# Mutating a minibinder against an actinomycete NUDIX protein

The target, a NUDIX domain-containing protein from Actinomycetes (possibly one domain of it): MPWTVGERFVDSDLAVPLHAVSVTGVVFKDDGRLLVIKRADDGTWVPPGGLLETDEAVERGVVREVFEETGVTVRPVRLTGVYKNISLRTISIAFLCRAETGEPSVSDEAVDVRWMTPKEADAVLPPLRALRVRDALDPNGPFVRSY

The starting 89-residue minibinder: MSRAELKERVRKAFKKFVRAIRRFRHENGRLPTYEEAVELAREAYAGVDDVTFGRVLRQLLELLEIMHRAFRHSQNPNISDDIFDDFGN

Predicted structure:
Amino acid sequence: MPWTVGERFVDSDLAVPLHAVSVTGVVFKDDGRLLVIKRADDGTWVPPGGLLETDEAVERGVVREVFEETGVTVRPVRLTGVYKNISLRTISIAFLCRAETGEPSVSDEAVDVRWMTPKEADAVLPPLRALRVRDALDPNGPFVRSY
Amino acid sequence: MSRAELKERVRKAFKKFVRAIRRFRHENGRLPTYEEAVELAREAYAGVDDVTFGRVLRQLLELLEIMHRAFRHSQNPNISDDIFDDFGN
């Protein structure tokens, strides 16, 4: 009986390899400031973003999530990085964006929404989020990173 | 309720659930247990009918298992704690 020795346990590593896909908008306005949100759940500052819906194009997901969280309408300019979180089985896709219309406003997800200089943002963003911003500014991009 | 309205409610409920997990971890220094996560899911999905909730709950619990495994990895000194903050944004 082939399953009696090593096959009594089935874990998620043996399942279909499904990943959650998220998007990040690295959004600049004309003066070089970056759009950031303060999350309602833990007070962490992050660039806007969220899960991509299964029936949604990547750039459209960026525009939608940025608008939902901040009230700002953006134009995606270019891909700046792809980030795989191996443990969470997530792939995050970051786009450099230009702000077009709207003023920052809070949402259910964001208790504060601000334009910060890159220096200010680097001081408050968690390391992996700050990396996405630095990658978007790096002319040698886009980057593919796993962690 | 239209199908589009249901999809939007389910999407928002999932976002609420992920936020509830992060808040729980922030406040308690650990991930919720199975029973705690079911309660958080029930609260997040309060505006969703019981049949739809039942179908989604299995997937939410699978996600919780992935998070528990990831939490064990984040306590490895070579893995940043902000890995958990990465899920969902």
């Amino acid at each position: 009986m082939p399953w009696t020795v090593g096959e009594r346990f089935v874990d998620s590593d043996l399942a279909v390899p499904l990943h959650a896909v998220s998007v990040t908008g690295v959004v600049f306005k004309d003066d070089g400031r970056l759009l950031v949100i303060k999350r309602a759940d833990d007070g962490t500052w992050v660039p806007p973003g969220g899960l991509l819906e299964t029936d949604e194009a990547v750039e459209r997901g960026v525009v939608r999530e940025v608008f939902e969280e901040t009230g700002v309408t953006v134009r995606p300019v270019r891909l700046t990085g792809v980030y795989k979180n191996i443990s969470l089985r997530t792939i995050s896709i970051a786009f450099l964006c230009r702000a077009e219309t709207g003023e920052p406003s809070v949402s259910d997800e964001a208790v504060d929404v601000r334009w910060m200089t890159p220096k200010e943002a680097d001081a408050v963003l968690p390391p992996l989020r700050a990396l996405r911003v630095r990658d978007a500014l790096d002319p040698n991009g886009p980057f593919v990173r796993s962690y | 309720m239209s199908r589009a309205e249901l999809k939007e409610r389910v999407r928002k409920a999932f976002k609420k659930f992920v936020r509830a997990i992060r808040r729980f971890r922030h406040e308690n220094g650990r991930l919720p247990t199975y029973e705690e996560a079911v309660e958080l899911a029930r609260e997040a999905y309060a505006g969703v009918d019981d049949v739809t909730f039942g179908r989604v709950l299995r997937q939410l619990l699978e996600l919780l298992e992935i998070m528990h495994r990831a939490f064990r990895h984040s306590q490895n000194p070579n893995i940043s704690d902000d890995i958990f903050d990465d899920f969902g944004n």

Helix 1 of the binder lays basic side chains along an acidic stretch of the target that includes Asp41, Glu53, Glu65, Glu68 and Glu109. Helix 3 rests against target Ser87, Leu88 and Arg89. Helix 4 and the tail after it reach target Leu128, Arg129, Arg132 and Tyr147.

All structures and changes in binding here come from computation, not experiment. Each mutant is built on and compared with the template, the best design so far.

## K7G, F14A, R19E

The mutant K7G, F14A, R19E is expected to reduce affinity sharply. It has no reliable modelled placement, so only the old contacts can guide us. In helix 1, Phe14 covered target Leu51, Arg19 lay against target Asp41 and Glu109, and Lys7 grazed target Asp55. Glutamate at 19 would probably repel its acidic neighbours, while glycine tends to loosen a helix.

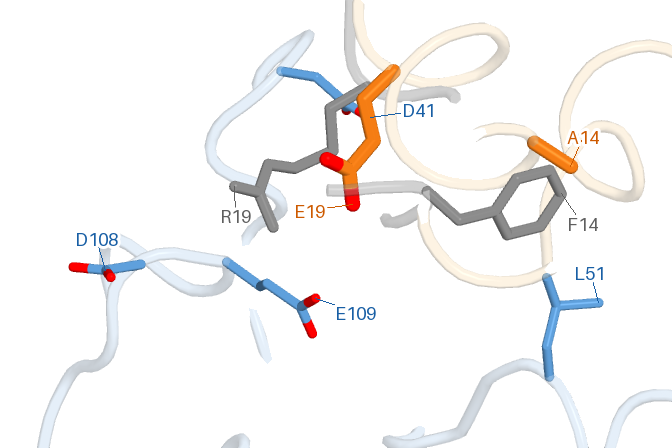
R19E and F14A near target Asp41, Leu51 and Glu109, with old side chains gray, new ones orange and target residues blue. Here and below, any dashes link polar atoms that lie close in one sampled model; the text follows the consensus of the predictions, so the two can differ.

## K7A, R22Q, D82S, F87L

With K7A, R22Q, D82S and F87L, predicted binding is greatly reduced, and the complex is again uncertain. Arg22 had leaned on target Arg39 and Asp41, and Asp82 had hydrogen-bonded to the backbone of target Leu128. The tail's Phe87 sat among target Ala20, Leu88 and Thr90, a space leucine may fill less well.

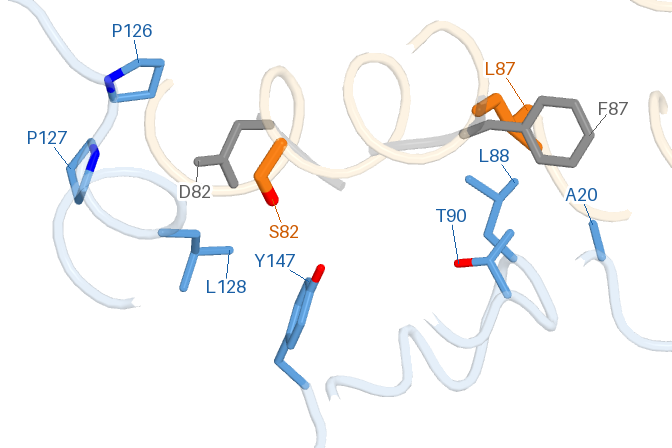
F87L and D82S with target Ala20, Leu88, Thr90 and Leu128.

## K15Q, R19D, R23I, F87I

Combining K15Q, R19D, R23I and F87I is predicted to be severely damaging, leaving no dependable binding mode. Lys15 formed salt bridges with target Glu65, Glu68 and Glu109, which neutral glutamine cannot reproduce. Arg19 and Arg23 both met target Asp41. Stripping positive charge from helix 1 is a plausible cause, though the Phe87 ring goes too.

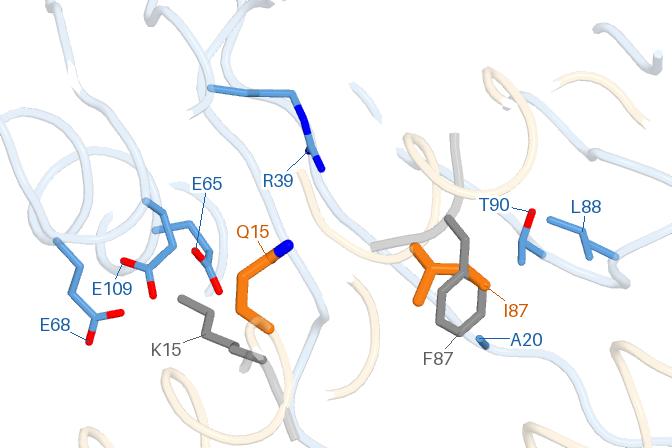
F87I and K15Q with target Leu88, Glu65, Glu68 and Glu109.

## F14R, M67L

The pair F14R and M67L outperforms the template in silico. Arg14 keeps the contact phenylalanine made with target Leu51 and adds a salt bridge to target Glu53, which binder Arg11 gives up. Arginine seems suited here because its hydrocarbon stem can cover a leucine while its tip reaches an acid. Leu67, like methionine, only brushes target Leu88. This mutant becomes the template.

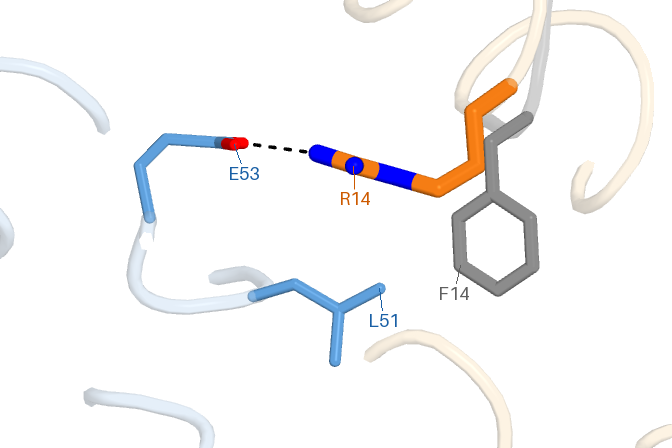
F14R beside target Leu51 and Glu53.

## K7I, D82Q, N89D

For K7I, D82Q and N89D together, predicted affinity is lower. Ile7 loses lysine's salt bridge to target Asp55, and Gln82 stays marginal at target Leu128. The terminal Asp89 gains salt bridges to target Arg129 and Arg132 but drops asparagine's hydrogen bonds to target Arg39 and Gly49. New charge pairs evidently need not repay what is lost.

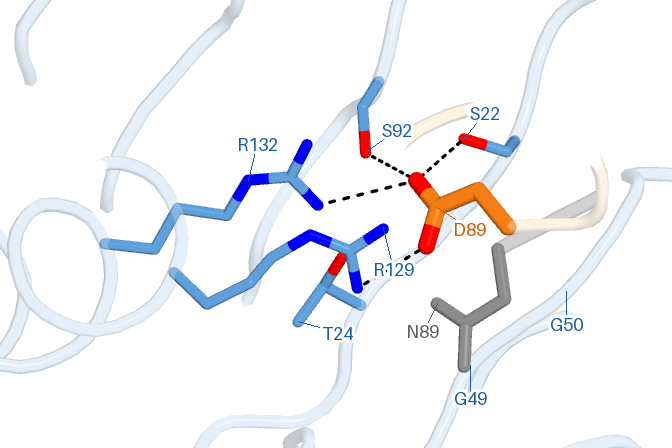
N89D among target Ser22, Gly49, Arg129 and Arg132.

## Y34W, E65R, D85W, D86Y

The mutant Y34W, E65R, D85W, D86Y underperforms badly in silico, and the binder shifts position. Asp86 had paired with target Arg129 and Arg132 and hydrogen-bonded to target Asn85 and Tyr147; Tyr86 instead lies against target Ala20, Leu88 and Thr90. Trp85 loses a salt bridge to target Arg39, binder Arg65 meets target Phe9, and Trp34 stays clear. Replacing helix 4's acids with bulky rings may dislodge a polar anchor.

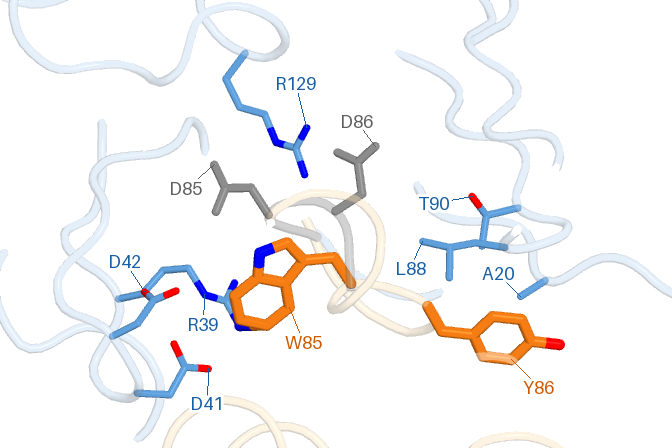
D86Y and D85W with target Arg39, Leu88, Thr90 and Arg129, the old binder laid onto the new pose.

## R19I, R23E, I66T, D86F

After R19I, R23E, I66T and D86F, predicted affinity is far lower. The binder moves again, and Phe86 settles where tyrosine did, abandoning aspartate's polar network. Ile19 loses the salt bridge to target Glu109, Glu23 puts an acid against target Asp41, and Thr66 retains little of isoleucine's contact with target Leu88. Any of these could contribute.

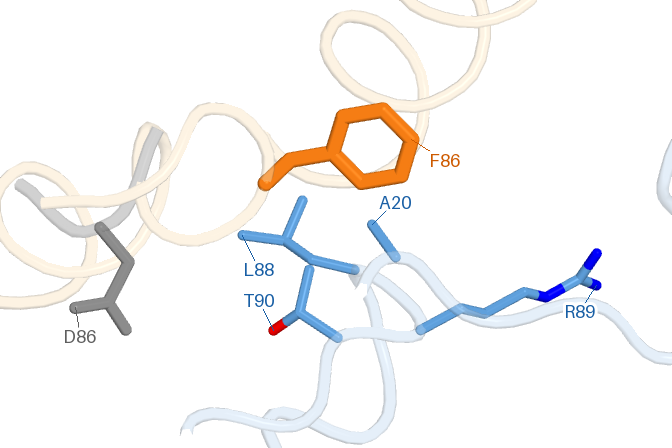
D86F near target Ala20, Leu88 and Thr90, the old binder laid onto the new pose.

## H26K, E62D, D86A, G88L

Introducing H26K, E62D, D86A and G88L is expected to reduce affinity steeply, and no trustworthy complex emerges. Alanine cannot supply Asp86's salt bridges or side-chain hydrogen bonds. Leucine may also crowd the tail where Gly88 skimmed target Gly50 and Leu51. His26 and Glu62 had touched target Asp42 and Val10, respectively.

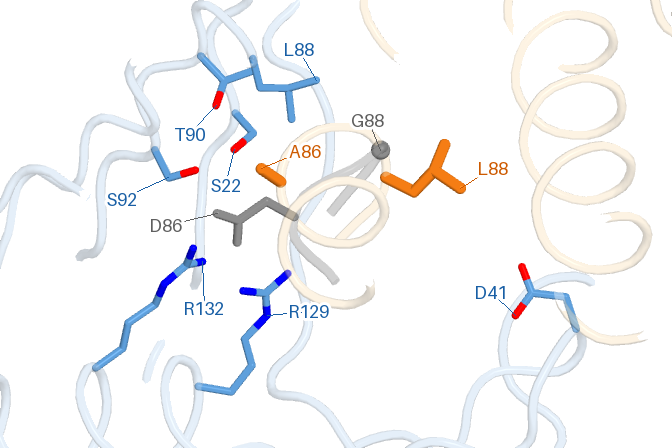
D86A and G88L with target Ser22, Leu88, Arg129 and Arg132.

## Y34R, N78D

With Y34R and N78D, predicted binding is essentially unchanged. Arg34 in helix 2 reaches target Trp3, which tyrosine did not, while position 78 stays off the interface. Arginine can lie favorably against an aromatic ring, but lost hydrogen bonds at binder Asn89 may offset that. The template stays as it is.

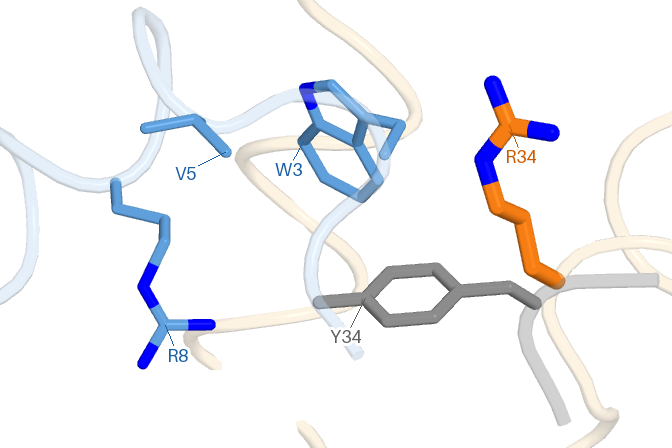
Y34R near target Trp3, Val5 and Arg8.

## Y34R, D82V, F84M, D85N

The set Y34R, D82V, F84M, D85N is predicted to be advantageous. Arg34 again finds target Trp3. Val82 nestles against target Leu128 and Tyr147, a largely nonpolar surface that aspartate hardly engaged in the template. Binder Asn85 gives up the salt bridge to target Arg39 but keeps a backbone hydrogen bond to target Arg129, and Met84 loses a faint contact with target Leu88. Valine is an appealing explanation, though it is not tested alone. All four mutations carry forward.

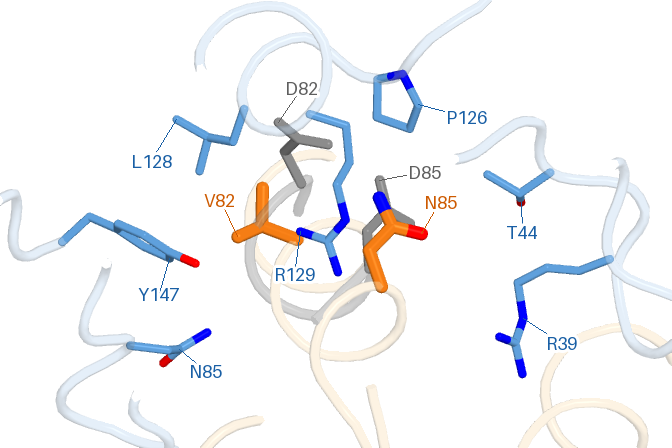
D85N and D82V with target Arg39, Leu128, Arg129 and Tyr147.

## R72D, H73E, I79E

Together, R72D, H73E and I79E are expected to enhance affinity. Asp72 loses arginine's slight touch on target Thr4, Glu73 just reaches target Ser87, and position 79 remains away from the target. Salt bridges from binder Lys15 and Arg22 actually disappear, so the contacts do not explain the gain. This mutant is the next template.

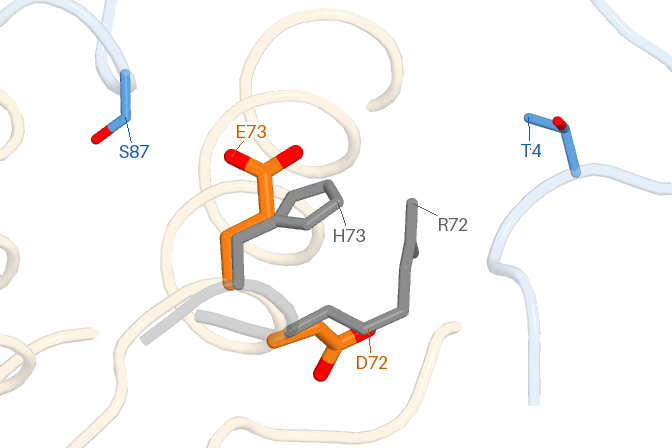
R72D and H73E near target Thr4 and Ser87.

## R14F, R34L, D50N, L64I

The mutant R14F, R34L, D50N, L64I underperforms in silico. Phe14 still covers target Leu51 but cannot pair with target Glu53. Leu34 and Ile64 both lose their predecessors' contact with target Trp3, as does the unmutated binder Leu61; position 50 makes no lasting contact either way. The decline may reflect both the missing salt bridge and the uncovered tryptophan.

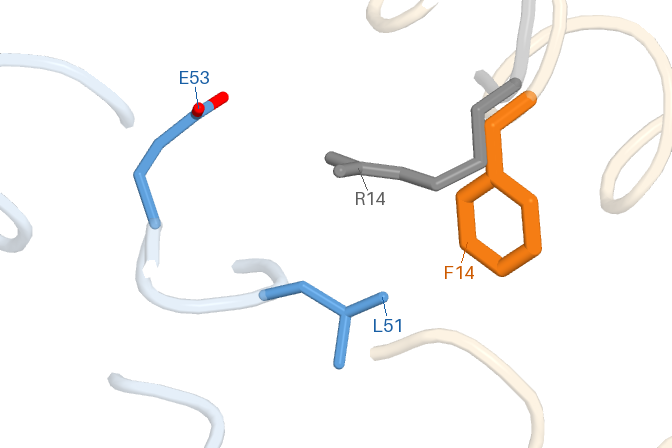
R14F beside target Leu51 and Glu53.

## H26A, L63M, E65Y, S74A

With H26A, L63M, E65Y and S74A, predicted binding is improved. Binder Glu65 in helix 3 had sat close to the like-charged target Asp11. Tyr65 hydrogen-bonds to that aspartate and spreads across target Trp3, Glu7, Arg8 and Val10. Swapping repulsion for a broad contact is the likeliest benefit, though it is not isolated. Ala26 still touches target Asp42, while positions 63 and 74 stay off the interface. The template takes all four mutations.

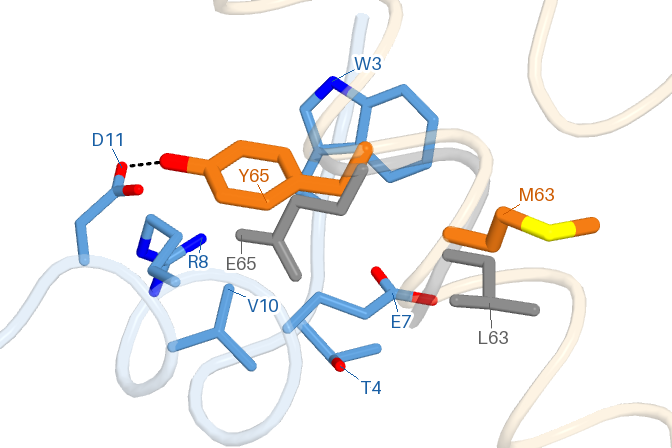
E65Y and L63M with target Trp3, Glu7, Arg8, Val10 and Asp11.

## R14F, L67R, V82E, N85V

The combination R14F, L67R, V82E, N85V is predicted to be strongly damaging, and the binder shifts. Phe14 again forfeits the bridge to target Glu53, and Arg67 only skims target Leu88, where leucine had by now settled. Glu82 pairs with target Arg129 but leaves target Tyr147, while Val85 trades a backbone hydrogen bond for contact with target Pro126 and Arg129. Charges at 67 and 82 may be a poor match for their nonpolar partners.

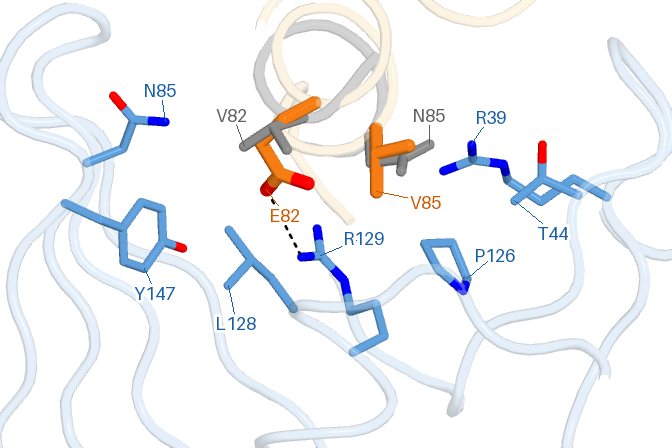
V82E and N85V with target Pro126, Leu128, Arg129 and Tyr147.

## R19Y, R22Y

For R19Y with R22Y, predicted affinity is much lower, and the binder cannot be placed with confidence. Arg19 had bridged to target Glu109, and Arg22 to target Asp41 and Asp42. Tyrosine offers bulk and a hydroxyl but no positive charge, suggesting that these acidic loops need at least one of the arginines.

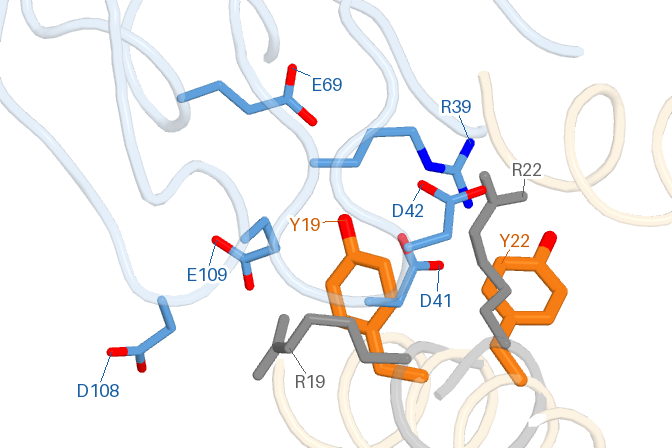
R22Y and R19Y with target Asp41, Asp42, Asp108 and Glu109.

## R69T, N85S, F87S, N89D

The mutant R69T, N85S, F87S, N89D falls far behind the template in silico and yields no credible arrangement. Threonine cannot replace Arg69's salt bridge to target Asp11, nor serine the Phe87 ring against target Leu88. Binder Asn85 bonded through its backbone and Asn89 made only light contacts, so the first two losses seem likelier causes.

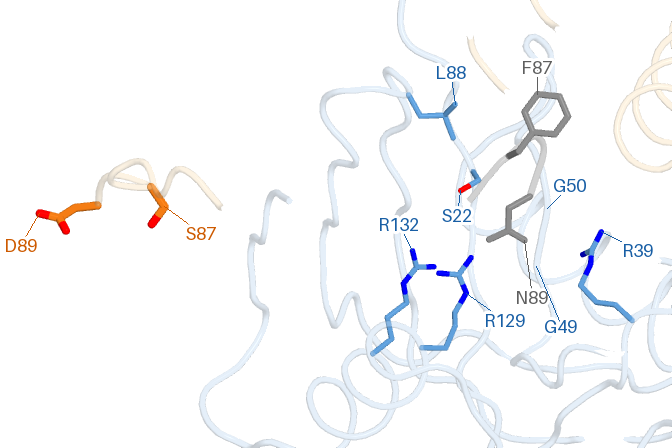
N89D and F87S with target Ser22, Leu88, Arg129 and Arg132, the mutant laid onto the template's pose.

## The final design

The best design overall is the template that took up H26A, L63M, E65Y and S74A: MSRAELKERVRKARKKFVRAIRRFRAENGRLPTREEAVELAREAYAGVDDVTFGRVLRQLLEMLYILHRAFDEAQNPNESDVIMNDFGN

It also carries F14R, Y34R, M67L, R72D, H73E, I79E, D82V, F84M and D85N. It far outperforms the starting binder in silico, and its interface is modelled with confidence.

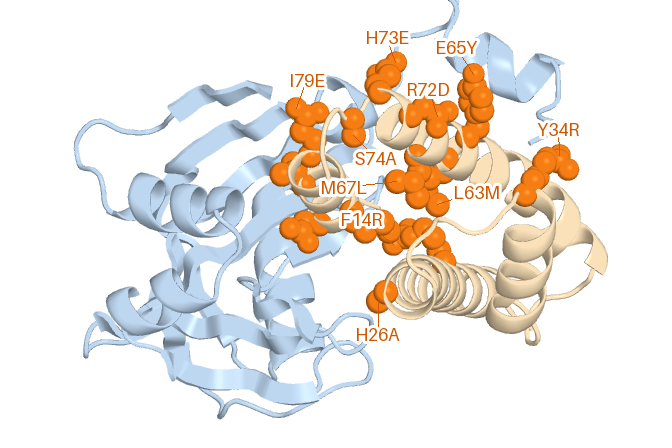
The whole final complex, with the target pale blue, the binder pale orange and side chains that differ from the start as orange spheres.

## What this target wants

The predictions favor a basic helix 1, with Arg14 spanning target Leu51 and Glu53, Lys15 facing target Glu65, Glu68 and Glu109, and Arg19 and Arg22 along the acidic loops. At the binder's other end, they favor Asp86 against target Arg129, Arg132 and Tyr147.

Between these charged anchors, the better models use nonpolar side chains: Ile66, Leu67, Ile83 and Phe87 around target Leu88, and Val82 against target Leu128 and Tyr147. Near the target's N-terminus, binder Arg34, Leu64 and Tyr65 cover Trp3, while binder Tyr65 and Arg69 give target Asp11 polar partners.

The predictions argue against removing helix 1's positive charges, replacing Asp86 with a nonpolar or aromatic residue, shrinking Phe87, or placing charges at both 67 and 82. Every mutant changes several residues at once, so these preferences are inferences from recurring patterns and contacts.